# Editing a minibinder against a DUF3558 domain-containing protein

The target is a DUF3558 domain-containing protein.

Target sequence: MTGPRPSSMRTQLRRGAVAFVAVSLLAAAAGCGDSDPGLGADPGGGGGSDLALLDERGPCPRQLPEPAEDRGYGFGTDAPASDSPELPEVDRAWVCRYDAVDQAERNENGAYFRWERATRPAPIATRELSRLVEGVEALTPPAGDQACTADLGPRYLLVLATPEDRLVAASVDDYGCREVRLTADPWRGAPGETPAAGVPEGVLVGGEDLLSLLPRR

Starting binder sequence: MNKDYVQVGQIIFVFRGDELLIQLDFDLKKVSPDEANEYKFYFGKLAAADPDLKVIVYKKYEKR

Backbone model:
């Protein structure tokens, strides 16, 4: 009697990693020359963030930073956040949409797909900032079982800037449980993985209301 | 306060219309979240492309 109670499709369904990903795109990007990894990664500097916001890179990275390790197959962490956010004072915001793009091979960090920016940053009117901040601060950690649709959809990255040009961002799933993951460094830290004071790591819920505040969703 | 909760399970349901086609139960004490999320990604993409398919993910938590 073999496999009396196997998850009836486990082995056959692992082909969810069928790699039709734009391998040619990755090869071209690899040819673009990632410069040295130490570029601008000065531990105490932080000047790269200011430049990315103000001058040349804009508020939204081309790809969301990859999860640090095998964290969620590319979805990012599933660990519940410890507390609701308490954001610093902010005076500017933007939103960018990201779409999931398959990878032909797992990268060295183990991710199976990536989030690529699909839109240019859309600035948020100053008069809307307080409602956005309230929307982010109203998010809560998960505290019970959840049942959610899981048709894959985009993510929206809400990037917030302090008067000192420091960035904080919230990645909001426009699918599934509408989970939100914050990052204190949207250019380097995967959503949910770069905490700071008032910026918890992990997963928050309540993103449906936050999505309703974003332009064009 | 959220450190009192841990995800212990994930169940993926795949429907065509009202008919349940597939149910995958993952005990996260025995399998990695990555394995469970591979199926979530696969079926999530299928359902995004086919309006007749619906995928539901049920996340189970326990308070410690």
């Amino acid at each position: 009697m073999t496999g009396p109670r196997p998850s009836s499709m486990r082995t056959q369904l692992r082909r969810g990693a069928v790699a039709f990903v734009a391998v040619s795109l990755l090869a071209a990007a690899a040819g673009c020359g990632d410069s040295d990894p130490g570029l601008g990664a000065d531990p105490g500097g932080g000047g790269g963030s200011d430049l990315a916001l103000l001058d040349e890179r804009g508020p939204c990275p081309r790809q969301l930073p990859e999860p640090a390790e095998d964290r969620g197959y590319g979805f990012g962490t599933d660990a519940p956040a410890s507390d609701s956010p308490e954001l610093p004072e902010v005076d500017r915001a933007w939103v960018c949409r990201y779409d999931a793009v398959d990878q032909a091979e797992r990268n060295e960090n183990g991710a199976y797909f990536r989030w690529e920016r699909a839109t240019r940053p859309a600035p948020i009117a100053t008069r809307e900032l307080s409602r956005l901040v309230e929307g982010v601060e109203a998010l809560t950690p998960p505290a019970g079982d959840q049942a959610c649709t899981a048709d894959l959809g985009p993510r929206y990255l809400l990037v917030l800037a302090t008067p000192e040009d420091r960035l904080v961002a919230a990645s909001v799933d426009d699918y599934g449980c509408r989970e939100v993951r914050l990052t204190a460094d949207p250019w380097r830290g995967a959503p949910g993985e770069t905490p700071a004071a008032g910026v918890p790591e992990g997963v928050l819920v309540g993103g449906e209301d936050l999505l309703s505040l974003l332009p064009r969703r | 306060m959220n450190k009192d909760y841990v995800q212990v399970g994930q169940i993926i349901f795949v429907f065509r219309g009202d008919e349940l086609l597939i149910q995958l139960d993952f005990d996260l004490k025995k399998v990695s979240p990555d394995e469970a999320n591979e199926y979530k990604f696969y079926f999530g993409k299928l359902a995004a492309a086919d309006p007749d398919l619906k995928v539901i993910v049920y996340k189970k938590y326990e308070k410690r």

Nothing here comes from measurement; all structures and outcomes are predictions.

## N2H and Y58H

Binder N2, in a loop, only grazes target A81, S82 and D83. Binder Y58, on strand 3, hydrogen-bonds to target D145 and rests against D145 and A147. With histidine at both positions, binding is predicted to be looser than for the parent sequence, the best design so far, and the edits are dropped.

The variant has no reliable bound model. A smaller ring at 58 may cover the target less well here, but the two edits cannot be separated.

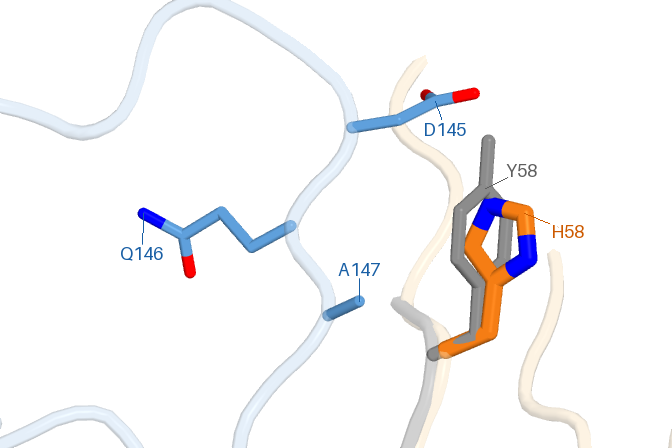
Y58H is overlaid on the earlier pose, with the old side chain gray, the new one orange, and target D145, Q146 and A147 blue. Dashes in these pictures mark polar contacts in a single prediction; the text counts only contacts that most of the models share.

## F43L and Y58H

The same edit beside target D145 and A147 is now paired with one at binder F43, a helix residue without a lasting target contact. Predicted affinity goes down, and the parent sequence stays.

Again the binding pose is uncertain. Suspicion falls on the shared Y58H, although neither variant tests it alone.

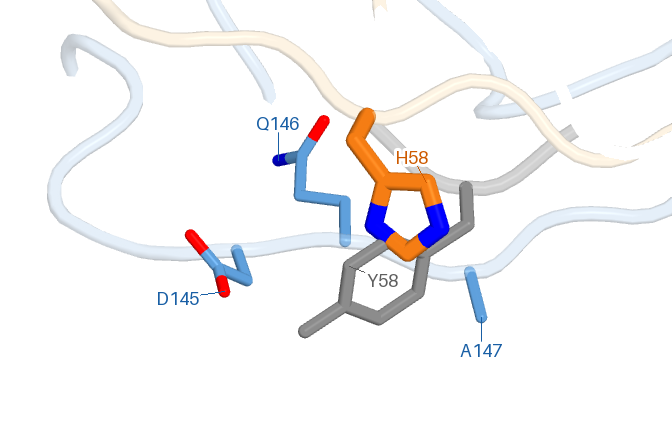
Y58H is superimposed on the earlier pose beside target D145, Q146 and A147.

## N2M and E38D

Binder N2 lies at the fringe of the interface, whereas E38, on the helix, leans against target Y73. The binder bearing N2M and E38D is predicted to engage the target far less tightly than the parent sequence does, so neither edit is kept.

No dependable pose emerges. Aspartate keeps the charge of glutamate but is one carbon shorter, so it may fail to reach Y73; the methionine could also contribute.

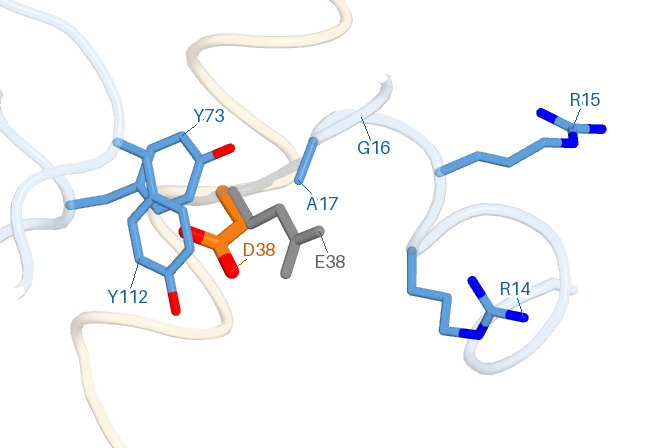
E38D is overlaid on the earlier pose near target R14, Y73 and Y112.

## V57I and Y58F

Binder V57 forms a backbone hydrogen bond with target C148 and touches A150, while its neighbor Y58 contacts target D145 and A147. This variant is expected to bind more tightly than the parent sequence and replaces it.

I57 keeps the contacts of valine. F58 gives up the hydrogen bond to D145 but lies across target D145, Q146 and A147. The binder also moves, so that its D34 gains hydrogen bonds to the target backbone at D70 and R71, and its E38 forms a salt bridge with target R106. Fuller nonpolar packing along strand 3 is a plausible reason for the gain.

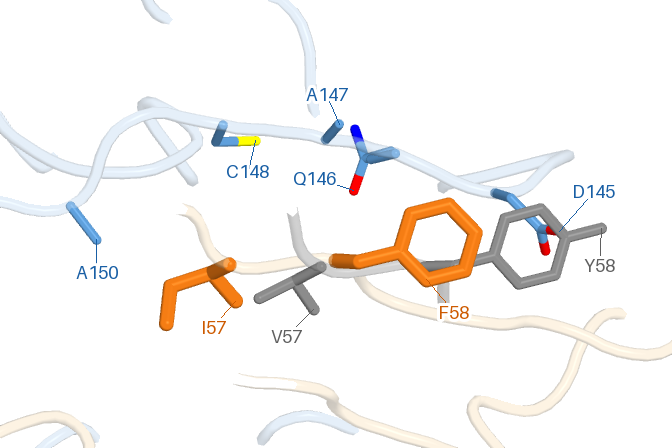
V57I and Y58F are shown with target D145 through C148 and A150.

## F58H

Binder F58, spanning target D145, Q146 and A147, becomes histidine. Computed affinity falls sharply, and the parent sequence keeps phenylalanine.

H58 touches only D145, and in the altered pose binder D34 loses its hold on target D70 and R71. In this sequence context, the smaller, more polar ring appears to sacrifice packing without gaining a hydrogen bond in return.

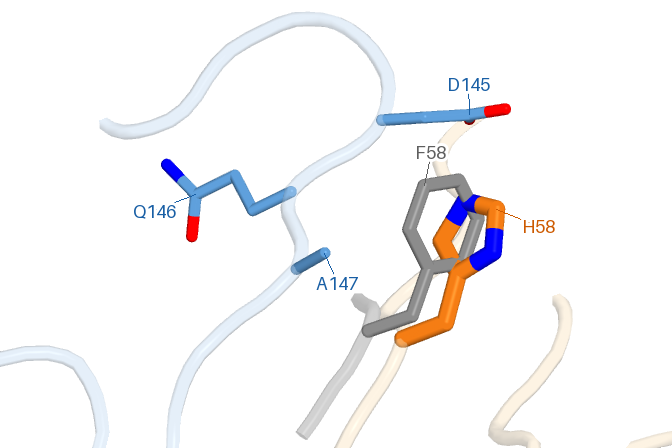
F58H is shown beside target D145, Q146 and A147.

## I56L and I57V

On strand 3, binder I56 sits against target C148 and T149, and I57 pairs with the C148 backbone and touches A150. The binder bearing I56L and I57V is predicted to hold the target much less tightly than the parent sequence does and is set aside.

Its placement is unresolved. Leucine lacks the beta branching that suits isoleucine to a strand, and valine removes a methyl group, so both strand shape and packing may suffer.

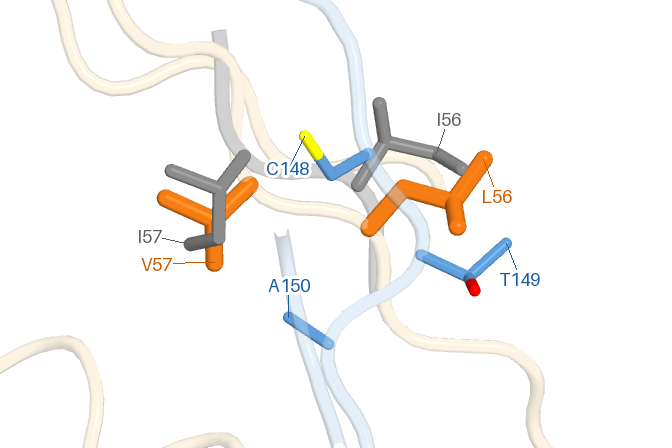
I56L and I57V are overlaid on the earlier pose with target C148, T149 and A150.

## A48E and K59E

Binder A48, on the helix, brushes target D151 and L152. Binder K59, on strand 3, forms salt bridges with target D78 and E179, pairs with the Q146 backbone and touches C177. The variant is expected to bind far more loosely than the parent sequence and is discarded.

No trustworthy pose is available, but charge repulsion is a likely cause. E59 would face two acidic target residues, and E48 would lie near another.

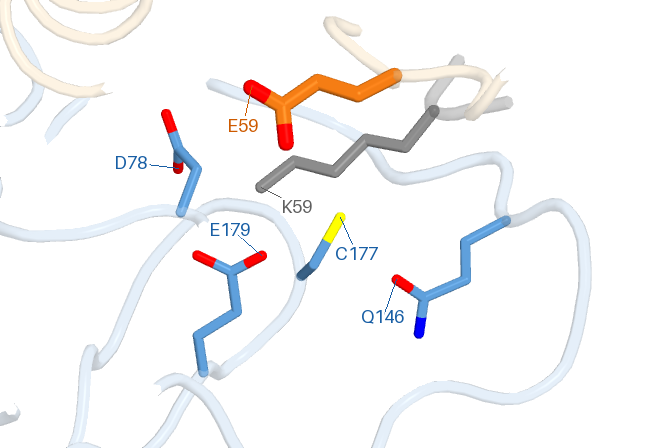
K59E is superimposed on the earlier pose among target D78, Q146, C177 and E179.

## I57V

This edit alone restores valine where binder I57 meets target C148 and A150. Predicted affinity declines, so isoleucine remains.

V57 makes the same contacts, although binder D34 loses its links to target D70 and R71. The local contacts do not explain the decline, but the isolated edit suggests that the extra methyl group of isoleucine helps seat the binder.

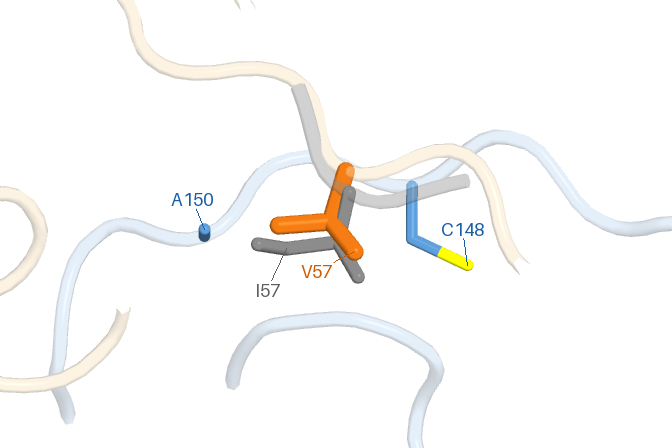
I57V is shown with target C148 and A150.

## L24V

Binder L24, on strand 2, touches target L13 in the starting design but has no persistent contact in the parent sequence. The binder bearing L24V is predicted to engage the target far less tightly, and leucine is retained.

The variant cannot be placed with confidence, and contacts offer no explanation. The smaller side chain may weaken the binder's own core.

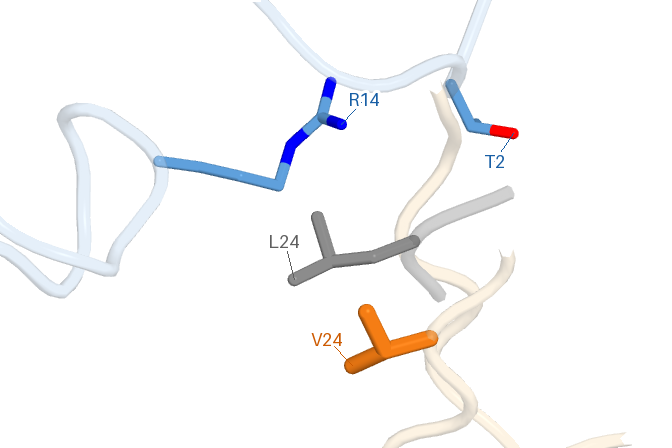
L24V is overlaid on the earlier pose with target T2 and R14.

## G44Y and I57V

Binder G44, on the helix, makes a backbone hydrogen bond with target L152, and binder I57 contacts target C148 and A150. Modelled binding is much looser than for the parent sequence, and both edits are dropped.

Y44 touches target F75, A150, L152 and Y175, but the backbone bond to L152 disappears. The binder shifts, its V57 leaves A150, and its D34 loses hydrogen bonds to target D70 and Y73. Since I57V alone costs less, the bulky tyrosine probably adds to the loss by blocking the close approach that glycine allows.

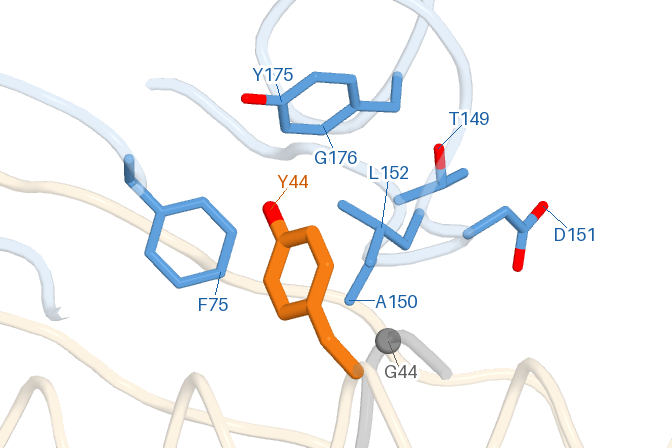
G44Y is shown among target residues including F75, A150, L152 and Y175.

## F43D and V55W

Binder F43 has no regular partner on the target, while V55, on strand 3, meets target A150 through both packing and a backbone hydrogen bond. Predicted affinity drops steeply, leaving the parent sequence in place.

There is no convincing bound model. Tryptophan may crowd the strand pairing, and aspartate, a poor helix former, may unsettle the fold.

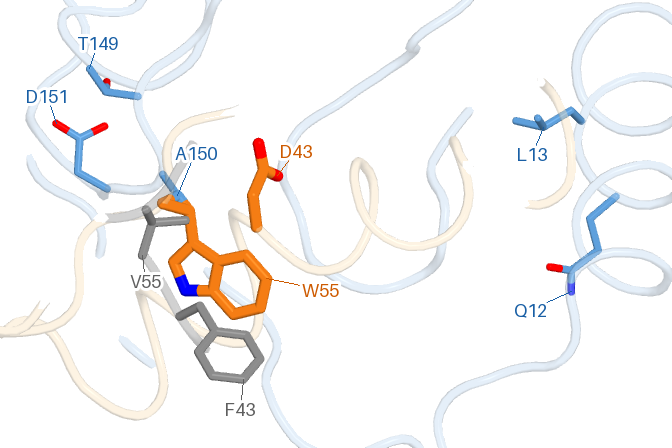
V55W and F43D are shown with target Q12, L13, T149, A150 and D151.

## E35K

This edit reverses the charge of binder E35, a helix residue with no sustained target contact. The binder bearing E35K is expected to engage the target much less tightly than the parent sequence does and is not kept.

Its pose is uncertain, and no direct contact accounts for the loss. A negative charge near the start of a helix is often stabilizing, so the effect may lie within the binder.

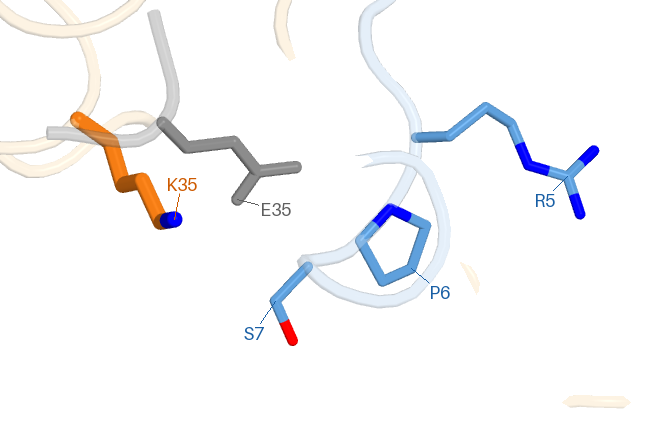
E35K is overlaid on the earlier pose with target R5, P6 and S7.

## Q7Y

Binder Q7, on strand 1, only skims target D78 and P80. The variant is predicted to bind more tightly than the parent sequence, and Q7Y is carried forward.

Y7 settles against D78. As the pose adjusts, binder Y61 gains a hydrogen bond to the D78 backbone, while binder F58 and K59 lose contact with target Q146 and C177, respectively. The broad, rigid ring probably turns a marginal contact into a useful one.

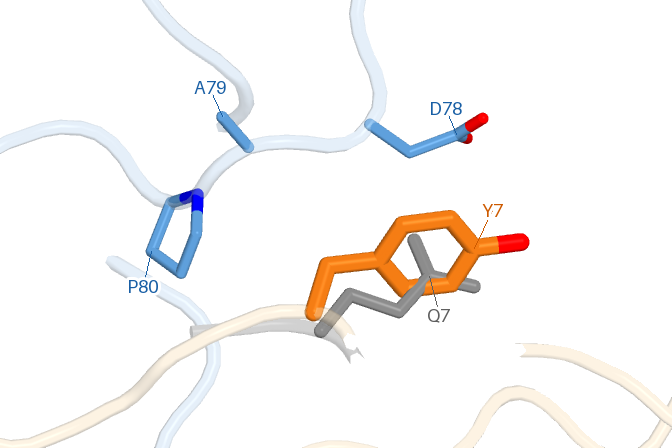
Q7Y is shown beside target D78, A79 and P80.

## Y5F and K59R

Binder Y5, on strand 1, rests on target A143. Binder K59 bridges target D78 and E179 and pairs with the Q146 backbone, close to the positive R181. Computed affinity goes down, and the parent sequence is unchanged.

F5 still touches A143, and R59 keeps the salt bridges and backbone bond. The binder moves, however: its K45 gains contact with target L152, but its D34 and Y61 lose hydrogen bonds to the target backbone. The larger arginine may fit less well, although the missing tyrosine hydroxyl could also matter.

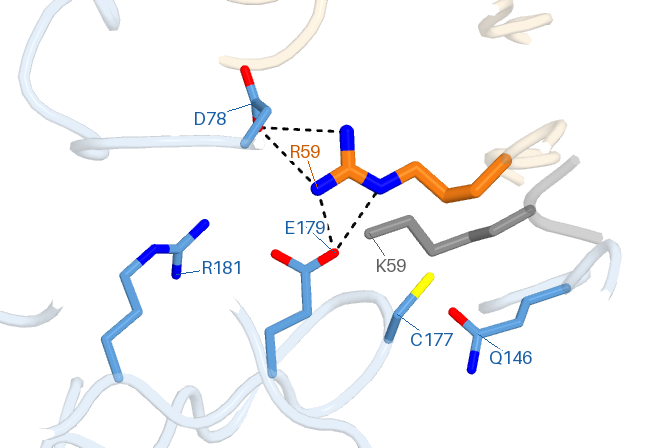
K59R is shown with target D78, Q146, C177, E179 and R181.

## L21F and K45N

Binder L21, on strand 2, makes no consistent target contact, whereas K45, on the helix, forms a salt bridge with target D102. The binder bearing both edits is predicted to hold the target far less tightly than the parent sequence does and is discarded.

Neither new residue keeps in touch with the target. The pose changes, adding some packing elsewhere but breaking hydrogen bonds from binder D34 to target D70, R71 and Y73. Loss of the salt bridge to a short, neutral asparagine is the simplest explanation, though F21 may also disturb the fold.

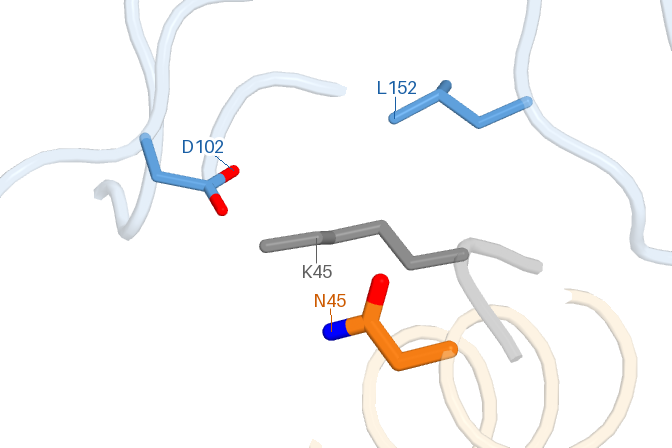
K45N is shown with target D102 and L152.

## P33N and F58H

Binder P33, early in the helix, touches target D70, and binder F58 lies against target D145 and A147. The variant is predicted to bind more tightly than the parent sequence, and both edits are kept.

N33 hydrogen-bonds to target D78, and H58 both touches and hydrogen-bonds to D145. In the new pose, binder K59 gains packing against target E179. Binder D34 loses its bonds to target D70 and R71, which therefore seem dispensable.

F58H alone is strongly unfavorable in an earlier parent sequence, where it makes no hydrogen bond. Here N33, or the inherited Y7, may position the binder so that histidine can form one. Alternatively, P33N may simply outweigh a cost at 58.

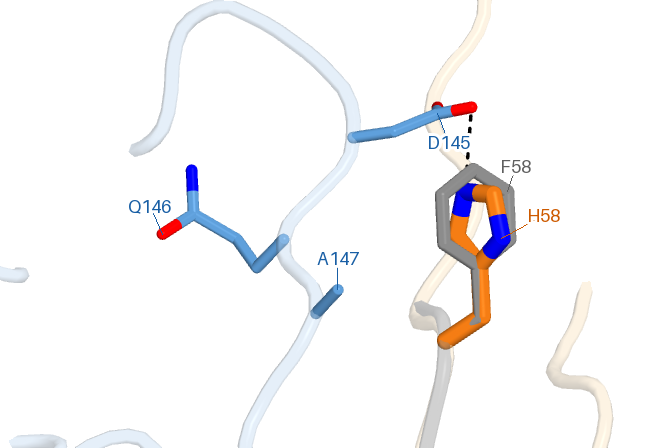
F58H is shown with target D145, Q146 and A147, with the old binder laid onto the new pose.

## Q7Y, P33N, V57I and Y58H together

The best design overall carries these four edits. It has a confidently modelled interface and is predicted to bind far more tightly than the starting binder.

Final binder sequence: MNKDYVYVGQIIFVFRGDELLIQLDFDLKKVSNDEANEYKFYFGKLAAADPDLKVIIHKKYEKR

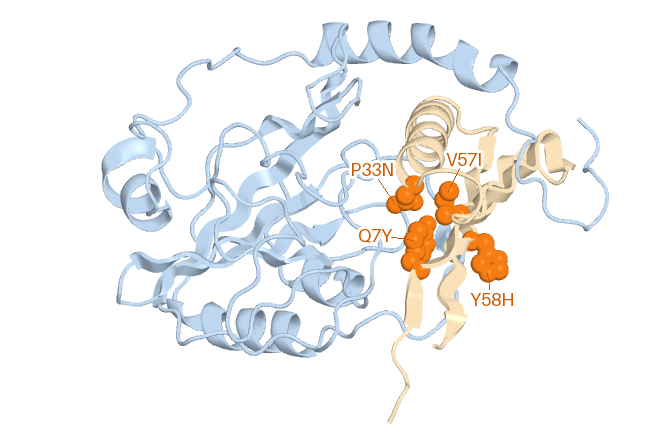
The whole final complex shows the target in pale blue, the binder in pale orange and the side chains that differ from the start as orange spheres.

## What this target wants from a binder

The predictions favor a binder strand whose positions 55, 57 and 59 pair with the target backbone at A150, C148 and Q146. Beta-branched side chains suit 55 through 57, with isoleucine preferred to valine at 57. Position 58 depends on context: phenylalanine is favored over histidine in one setting, while histidine serves alongside binder Y7 and N33.

On the helix, the favored models place aromatic F41 against target Y73, F75, F113 and L152, though no edit tests it, and keep glycine at 44. Binder D34 bonds to the target backbone at G72 and Y73. Lysines meet the target's acids, with K45 facing D102 and K59 bridging D78 and E179. Target D78 also receives packing from binder Y7 and hydrogen bonds from binder N33 and N37.

The predictions argue against bulk at binder positions 44 and 55, acids at 48 and 59, and loss of charge at 45, although each warning comes from paired edits. They also favor preserving binder L24 and E35, which matter despite having no lasting contact with the target.